# Mutations in a minibinder against a putative 3-oxoacyl-[acyl-carrier protein] reductase

The site on this putative 3-oxoacyl-[acyl-carrier protein] reductase, from the FCB group, posed a mixed chemical problem. Loops rich in proline and glycine offered small nonpolar surfaces and exposed backbone, while the neighbouring helices carried charges of both signs.

Target sequence: MKYAVVTGGTSGMGLGVAKMLLSKGYYVFTTYVGSDFTEKIENFEALKIDQTNRAEVYKFIDYVKSKTDHLDCLHCNAGISIRKSFTEYEDKDWDAMMEVAVNSHYIICREFFPIIPPGSRILFTGSQMGVDPHAMVLAYGVTKSAVHALCKNLVKEFEGTGTTINTVVPGFVETPWQKEKPEDIKQNIYKKTAIHRFATIDEIVDAFRFCIDNPFVNGSLIEVNGGYNYK

Starting 82-residue binder: SREFLEALAEEAAERLERDRSFRHIIIPHPEREDATLFVQPFRLRRGGKLRIYVNVYEVRRDERGRYRSVKLLLRREIEVPD

A model of the two together, with the target as the first chain:
């Protein structure tokens, strides 16, 4: 049995990747916050873990280690996006975004290292906002740039093991939150991509599948953004 | 045998102790042509102390060298002076 962790895997891209891993025969552990996750999925365990709280992160790690002595895939996906003008950010906004996307995933990688066997896969969910500057997302962009750097630095820690570590860097992805945006906002986003639409979740999941299936893809930032900012 | 795996673990721990950049030992499996033993030492901080741990894996590859299976055979904590 292969085991995987997907943080933030009960919705959106995280759930998409979790389902892809299930279809490959993985047992999947995931984290979530908010309302209880009640869906019954075979070989899938969802734990309510607040990744801004380190005690809860360590509790999750200990739980996974109590259930398996090996972790074959680790998807660091959880994140918080808070949109504010530069001077309107509160310290708590910054701290929460850094703690979830960067600090919690660093801790998770470090603490799972002893159970990650040769030939494993580590995946990060990046963001185009960590590559190109965007108004109203300064803190989020910085945290995602740090995620990209964490991925690249981890490559050396797994040298010679056959474990690969990659980041998929989405642009704008069709999620429930995107569907609720005003039509003029959505049309402005469409115009910024050469394809003139949002990516589907499945299109992003295909990039994660590529990272799993191709053993020579390692240390890469794989942009999946429809030709964003092509003009 | 168990004794062989223990000896590999101790060798890997000694190499890491002498050279902090040491990563692992890979050797042919003594009984299986399609397998190797992958011996991975690493340092972990536990309770404020650095300790050396060693994992020994059986790794099987296909004809193209892709990993087909990986099995943990042994995990040891090895106490090292200083």
């Amino acid at each position: 049995m292969k085991y995987a962790v997907v943080t933030g895997g009960t919705s959106g891209m995280g759930l998409g990747v979790a389902k892809m891993l299930l279809s490959k025969g993985y047992y999947v552990f995931t984290t979530y916050v908010g309302s209880d996750f009640t869906e019954k999925i075979e070989n899938f365990e969802a734990l309510k873990i607040d990744q801004t709280n380190r005690a809860e992160v360590y509790k999750f790690i200990d739980y996974v280690k109590s259930k398996t002595d090996h972790l074959d895939c680790l998807h660091c996906n959880a994140g918080i996006s808070i949109r504010k003008s530069f001077t309107e950010y509160e310290d708590k906004d910054w701290d929460a975004m850094m703690e979830v996307a960067v600090n919690s995933h660093y801790i998770i990688c470090r603490e799972f290292f002893p159970i990650i066997p040769p030939g494993s896969r580590i995946l990060f969910t990046g963001s185009q906002m960590g590559v190109d500057p965007h108004a109203m997302v300064l803190a989020y962009g910085v945290t995602k740039s740090a995620v990209h750097a964490l991925c690249k630095n981890l490559v050396k820690e797994f040298e010679g093991t056959g474990t690969t570590i990659n980041t998929v860097v989405p642009g704008f992805v069709e999620t429930p939150w995107q569907k609720e945006k005003p039509e003029d906002i959505k049309q402005n986003i469409y115009k910024k991509t050469a394809i003139h639409r949002f990516a589907t979740i499945d299109e992003i999941v295909d990039a994660f599948r590529f990272c799993i299936d191709n053993p020579f893809v390692n240390g890469s930032l794989i942009e999946v953004n429809g030709g964003y900012n092509y003009k | 045998s168990r004794e062989f795996l223990e000896a590999l673990a101790e060798e890997a721990a000694e190499r890491l102790e002498r050279d902090r950049s040491f990563r692992h030992i890979i050797i042919p499996h003594p009984e299986r042509e399609d397998a190797t033993l992958f011996v991975q030492p690493f340092r972990l901080r536990r309770g404020g102390k650095l300790r050396i741990y060693v994992n020994v894996y059986e790794v099987r590859r296909d004809e193209r060298g892709r990993y087909r299976s990986v099995k943990l055979l042994l995990r040891r904590e090895i106490e090292v002076p200083d």

All structures and outcomes were computed, by evaluating predicted interfaces, rather than measured. Each variant was compared with the baseline, the best design up to that point, and mutations always refer to the binder.

## Q40→R and V59→A

Q40 on strand 2 grazed target F113, I116 and T161, and V59 on strand 3 grazed target P118. The variant ranked lower. It could not be placed reliably on the target, leaving the cause unclear.

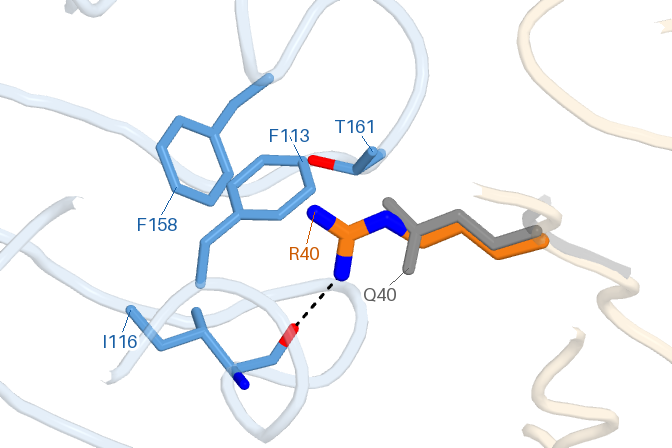
Q40→R near target F113, I116, F158 and T161, with the old side chain gray, the new one orange and target residues blue. Throughout, dashed lines are the polar contacts of just the one model drawn; the description keeps to bonds found in a majority of the models.

## Y57→L and R66→M

Y57 on strand 3 lay against target P117 and P118, and loop residue R66 against target P215. The predicted effect was strongly negative, and the binding arrangement became uncertain. Aromatic rings stack well on proline, so losing the tyrosine may have contributed.

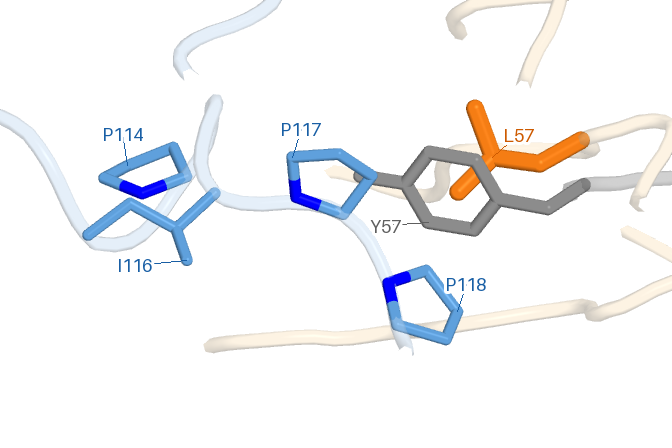
Y57→L with target P114, I116, P117 and P118.

## F38→S and V70→M

F38 on strand 2 covered target P118 and T161, while V70 on strand 4 touched target P117 and P118. The variant was expected to be a much weaker binder. Its position was unresolved, but small, polar serine would plausibly leave the proline poorly covered.

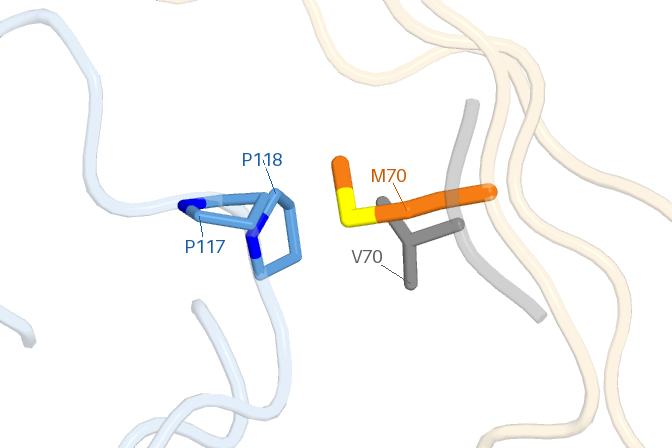
V70→M with target P117 and P118.

## F38→L and F42→P

Both phenylalanines sat on strand 2, F38 against target P118 and T161, and F42 against target F113 and P114. The variant underperformed in silico, without a dependable model of the complex. Proline lacks a backbone NH and may have disturbed the strand.

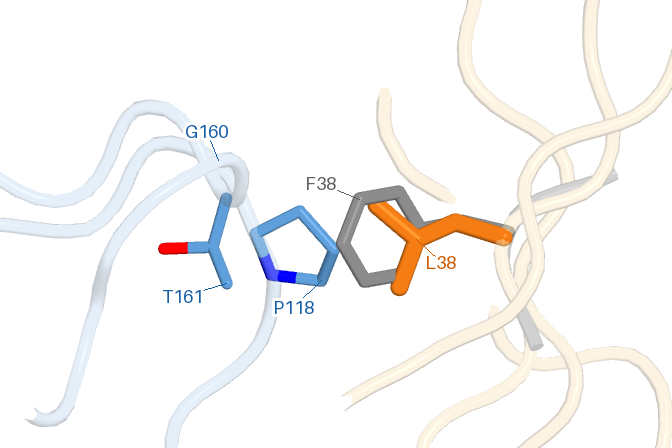
F38→L with target P118, G160 and T161.

## H24→Y and Y57→Q

H24 on strand 1 rested on target G160, and Y57 on target P117 and P118. These mutations were predicted to impair binding. No trustworthy placement emerged, although removal of the ring at 57 was again a possible cause.

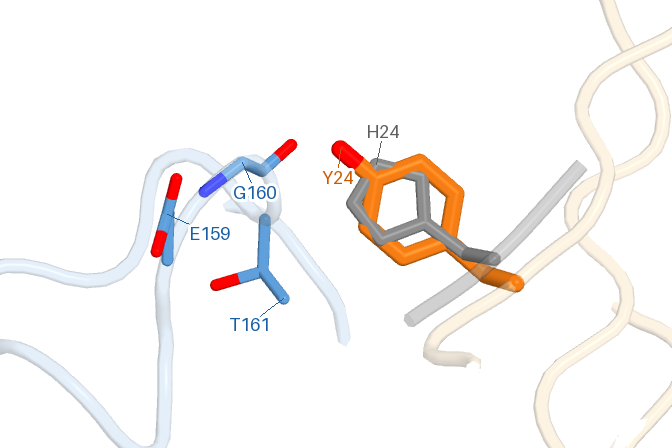
H24→Y with target E159, G160 and T161.

## F38→L and F42→Y

F38 had contacted target P118 and T161, and F42 target F113 and P114. The variant ranked lower. Both replacements kept those partners, and binder Q40 gained packing on target F113, so the contacts did not explain the decline.

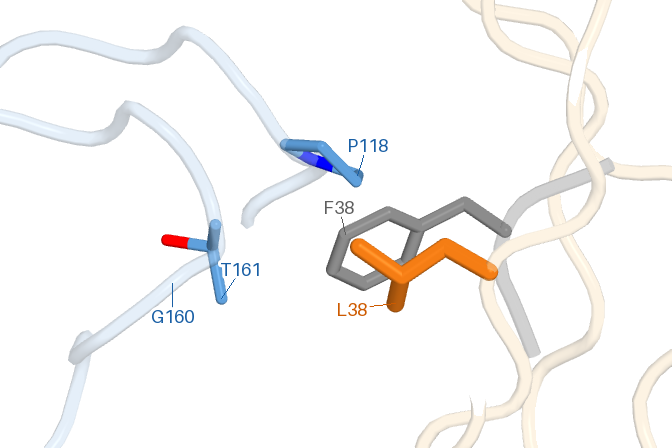
F38→L beside target P118, G160 and T161.

## F38→S and Y57→F

F38 and Y57 shared target P118, with F38 also reaching target T161 and Y57 target P117. The variant underperformed badly in silico and had no reliable docking position. Both variants containing S38 had thus fared very poorly, casting suspicion on serine, though the lost tyrosine hydroxyl could also have mattered.

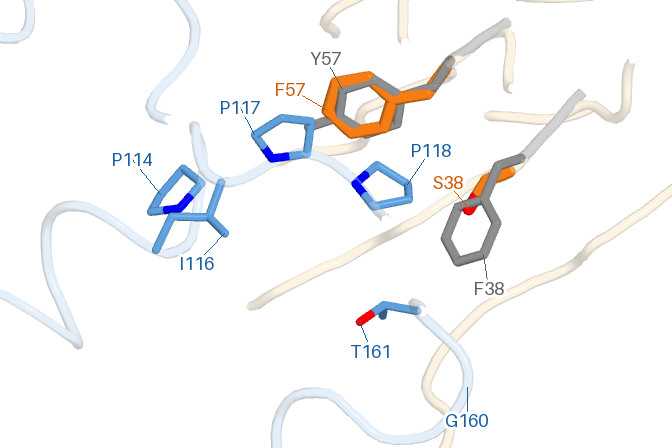
Y57→F and F38→S with target P114, I116, P117, P118, G160 and T161.

## H24→Q and P41→A

H24 leaned on target G160, whereas P41 on strand 2 had no consistent target contact. The pair was predicted to improve binding greatly and was carried into the baseline.

Q24 hydrogen-bonded to the backbone of target G160, and A41 made no stable contact. Further along strand 2, L44 gained packing on target R110, while R46 met target Y58 and formed a salt bridge with target D62. The flexible amide may have suited the exposed backbone, and removing proline may have let the strand settle, but the two effects were not separated.

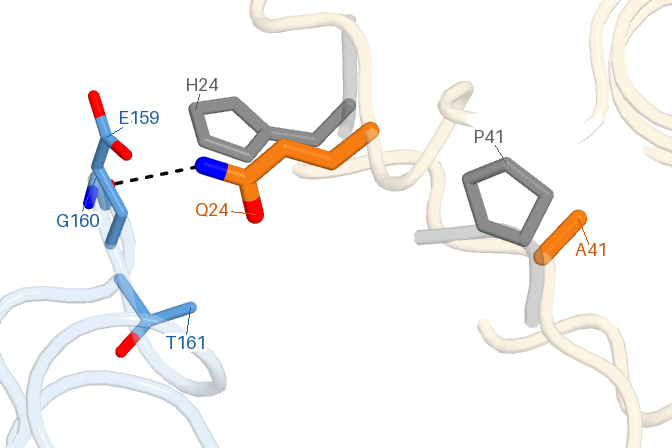
H24→Q and P41→A, with target E159, G160 and T161.

## Y53→H and R61→L

On strand 3, Y53 touched target P114 and R61 had no regular partner on the target. The predicted effect was negative. H53 still reached the proline and L61 remained unengaged, but binder L44 lost target R110. The smaller, more polar ring may have packed less well.

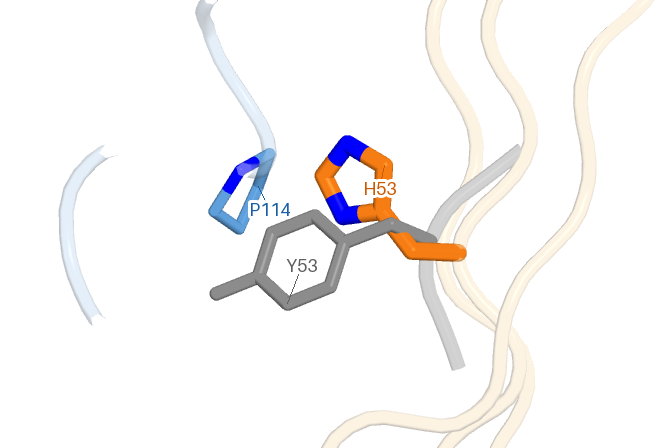
Y53→H with target P114.

## Q24→F and I25→V

Q24 held its hydrogen bond to target G160, while its neighbour I25 made no lasting target contact. The variant ranked about level, and the baseline was kept.

F24 packed on the glycine instead, and binder L72 gained target D69. Binder R23 lost a salt bridge to target E157, and binder L44 and V59 lost target R110 and P118, respectively. New packing may have offset these losses, suggesting that the hydrogen bond was replaceable.

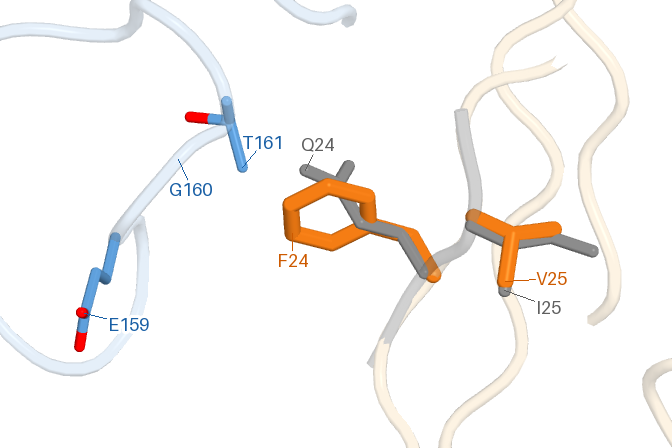
Q24→F and I25→V, with target E159, G160 and T161.

## I25→V and F42→V

I25 had no persistent target contact, and F42 spanned target F113 and P114. The variant outperformed the baseline in silico and replaced it.

V42 retained only target F113, but binder L44 gained target E111 and binder L72 gained target D69. A compact residue that favours strands may have allowed a closer fit. However, the L72 contact had also appeared in the previous variant with V25, so neither mutation could take sole credit.

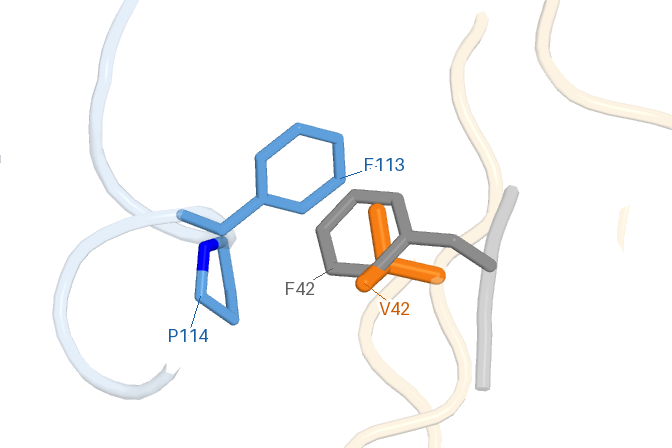
F42→V with target F113 and P114.

## I26→V and R46→E

I26 on strand 1 brushed target G160. R46 packed on target Y58 and E111 and formed salt bridges with target D62 and E111, despite the nearby positive charge of target K65. The variant was expected to be a far weaker binder.

E46 paired with target K65 but faced the like charge of target E111, probably a poor exchange for two acidic partners. V26 lost its light contact, binder Q24 shifted its bond from target G160 to E159, and binder R23 and L44 lost target E157 and R110, respectively.

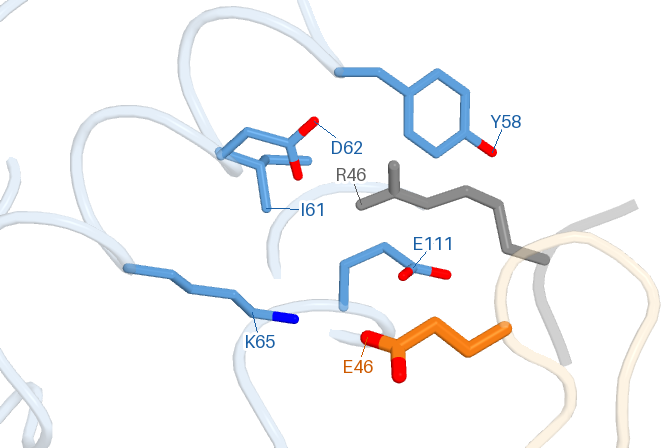
R46→E with target Y58, I61, D62, K65 and E111.

## Y57→V and R75→T

Y57 covered target P117 and P118. R75 on strand 4 hydrogen-bonded to the backbone of target D69 and P114 and packed on target I115. The variant ranked much lower, and its placement was uncertain. Both replacements were probably too short to preserve these interactions.

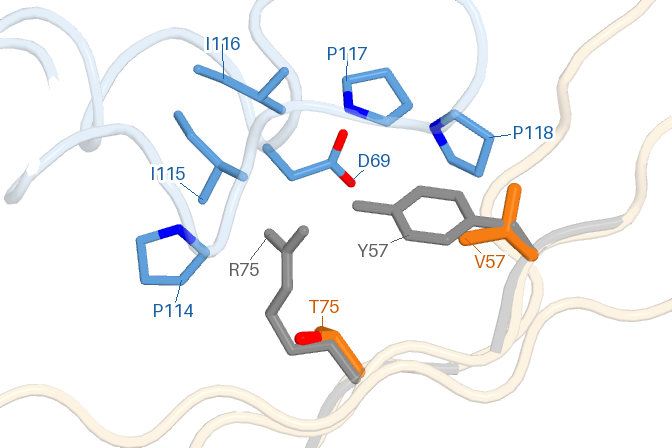
Y57→V and R75→T, overlaid on the baseline pose, with target D69, P114, I115, I116, P117 and P118.

## R45→Y and R75→T

R45 on strand 2 only skimmed target R110 and E111, whereas R75 engaged target D69, P114 and I115. The mutations were predicted to impair binding severely. Y45 still skimmed target E111, but T75 held no stable contact. The likelier cause was loss of the long arginine, which could donate hydrogen bonds to two separate backbone carbonyls.

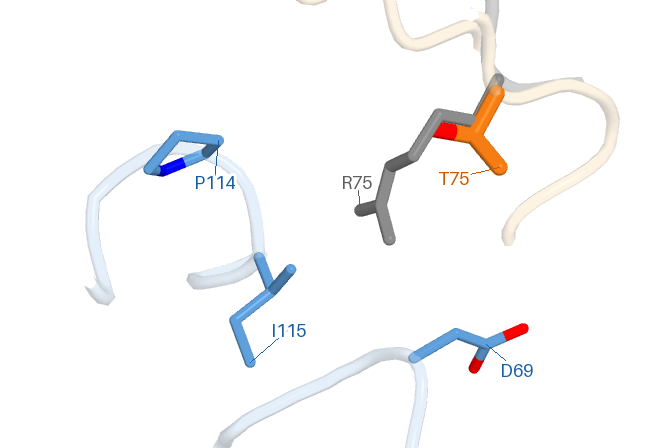
R75→T with target D69, P114 and I115.

## Q24→V and L44→G

Q24 bonded to target G160, and L44 lay across target R110, E111 and P114. The predicted effect was large and negative.

V24 packed on the glycine, while G44 lost all steady contact. Binder R46 also lost its packing on target Y58 and E111, and binder L72 lost target D69. Because F24 had been tolerated without the hydrogen bond, removal of the leucine side chain seemed the more probable cause.

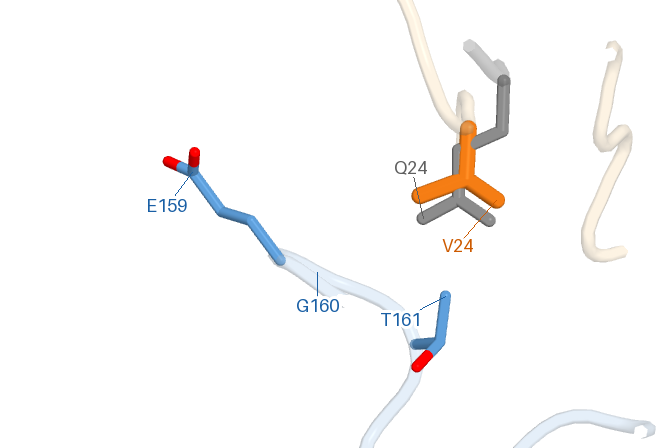
Q24→V with target E159, G160 and T161.

## Y57→K and Y67→I

Y57 rested on target P117 and P118. Loop residue Y67 packed on target P118, G119, T161 and G162 and hydrogen-bonded to the T161 backbone. The variant ranked far lower.

K57 made only glancing contacts, and I67 kept just target P118. Binder V70 gained target P117, but binder R75 lost target I115 and binder Q24 switched from target G160 to E159. Neither replacement appeared to match the broad, flat surface of tyrosine.

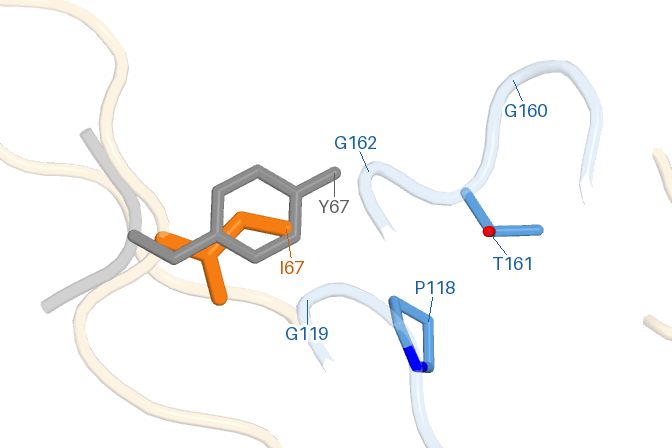
Y67→I with target P118, G119, G160, T161 and G162.

## F38→H and Y53→K

F38 contacted target P118 and T161, and Y53 target P114. The variant was expected to bind much more weakly. H38 kept only target P118, and K53 still touched target P114. Binder L44 lost target R110 and E111, and binder R46 lost target Y58. More polar side chains on the prolines may have loosened the wider interface.

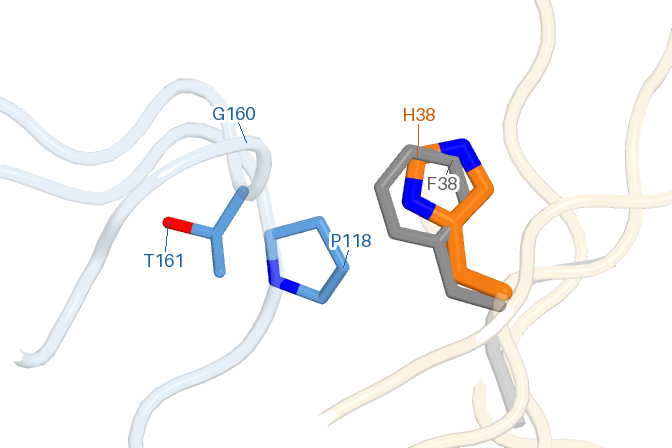
F38→H with target P118, G160 and T161.

## The resulting design and what the predictions favoured

The best design carried H24→Q, I25→V, P41→A and F42→V. It ranked far above the start, with a confidently predicted interface.

Final sequence: SREFLEALAEEAAERLERDRSFRQVIIPHPEREDATLFVQAVRLRRGGKLRIYVNVYEVRRDERGRYRSVKLLLRREIEVPD

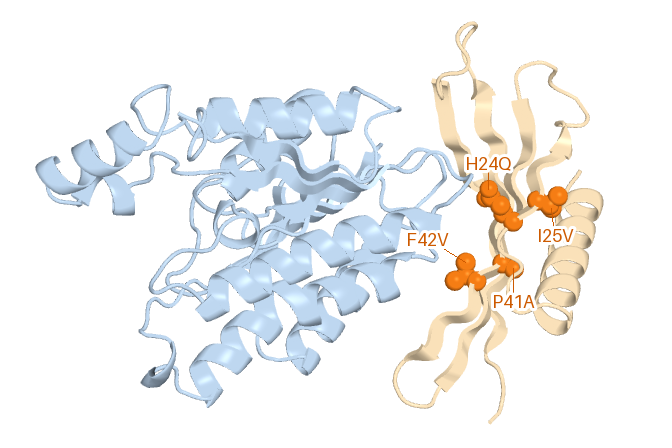
The final complex, with the target pale blue, the binder pale orange and side chains differing from the start as orange spheres.

Since mutations came in pairs, individual preferences remained inferences. The predictions favoured aromatic cover for the target's proline-rich loop, with binder F38, Y57 and Y67 around target P118 and binder Y53 on target P114. Binder L44 supplied aliphatic packing on target R110, E111 and P114, and compact valine at 42 sufficed against target F113.

Among polar contacts, they favoured arginine at binder position 46 for target D62 and E111, and at 75 for the backbone of target D69 and P114. Binder N55 also bonded to that proline's backbone, but was never varied. Binder position 24 accepted glutamine or phenylalanine against target G160.

The changes to avoid, on these predictions, were replacing the aromatics at binder positions 38, 53, 57 and 67 with smaller or more polar residues, introducing proline at 42, reversing the charge at 46, and shortening the side chains at 44 or 75.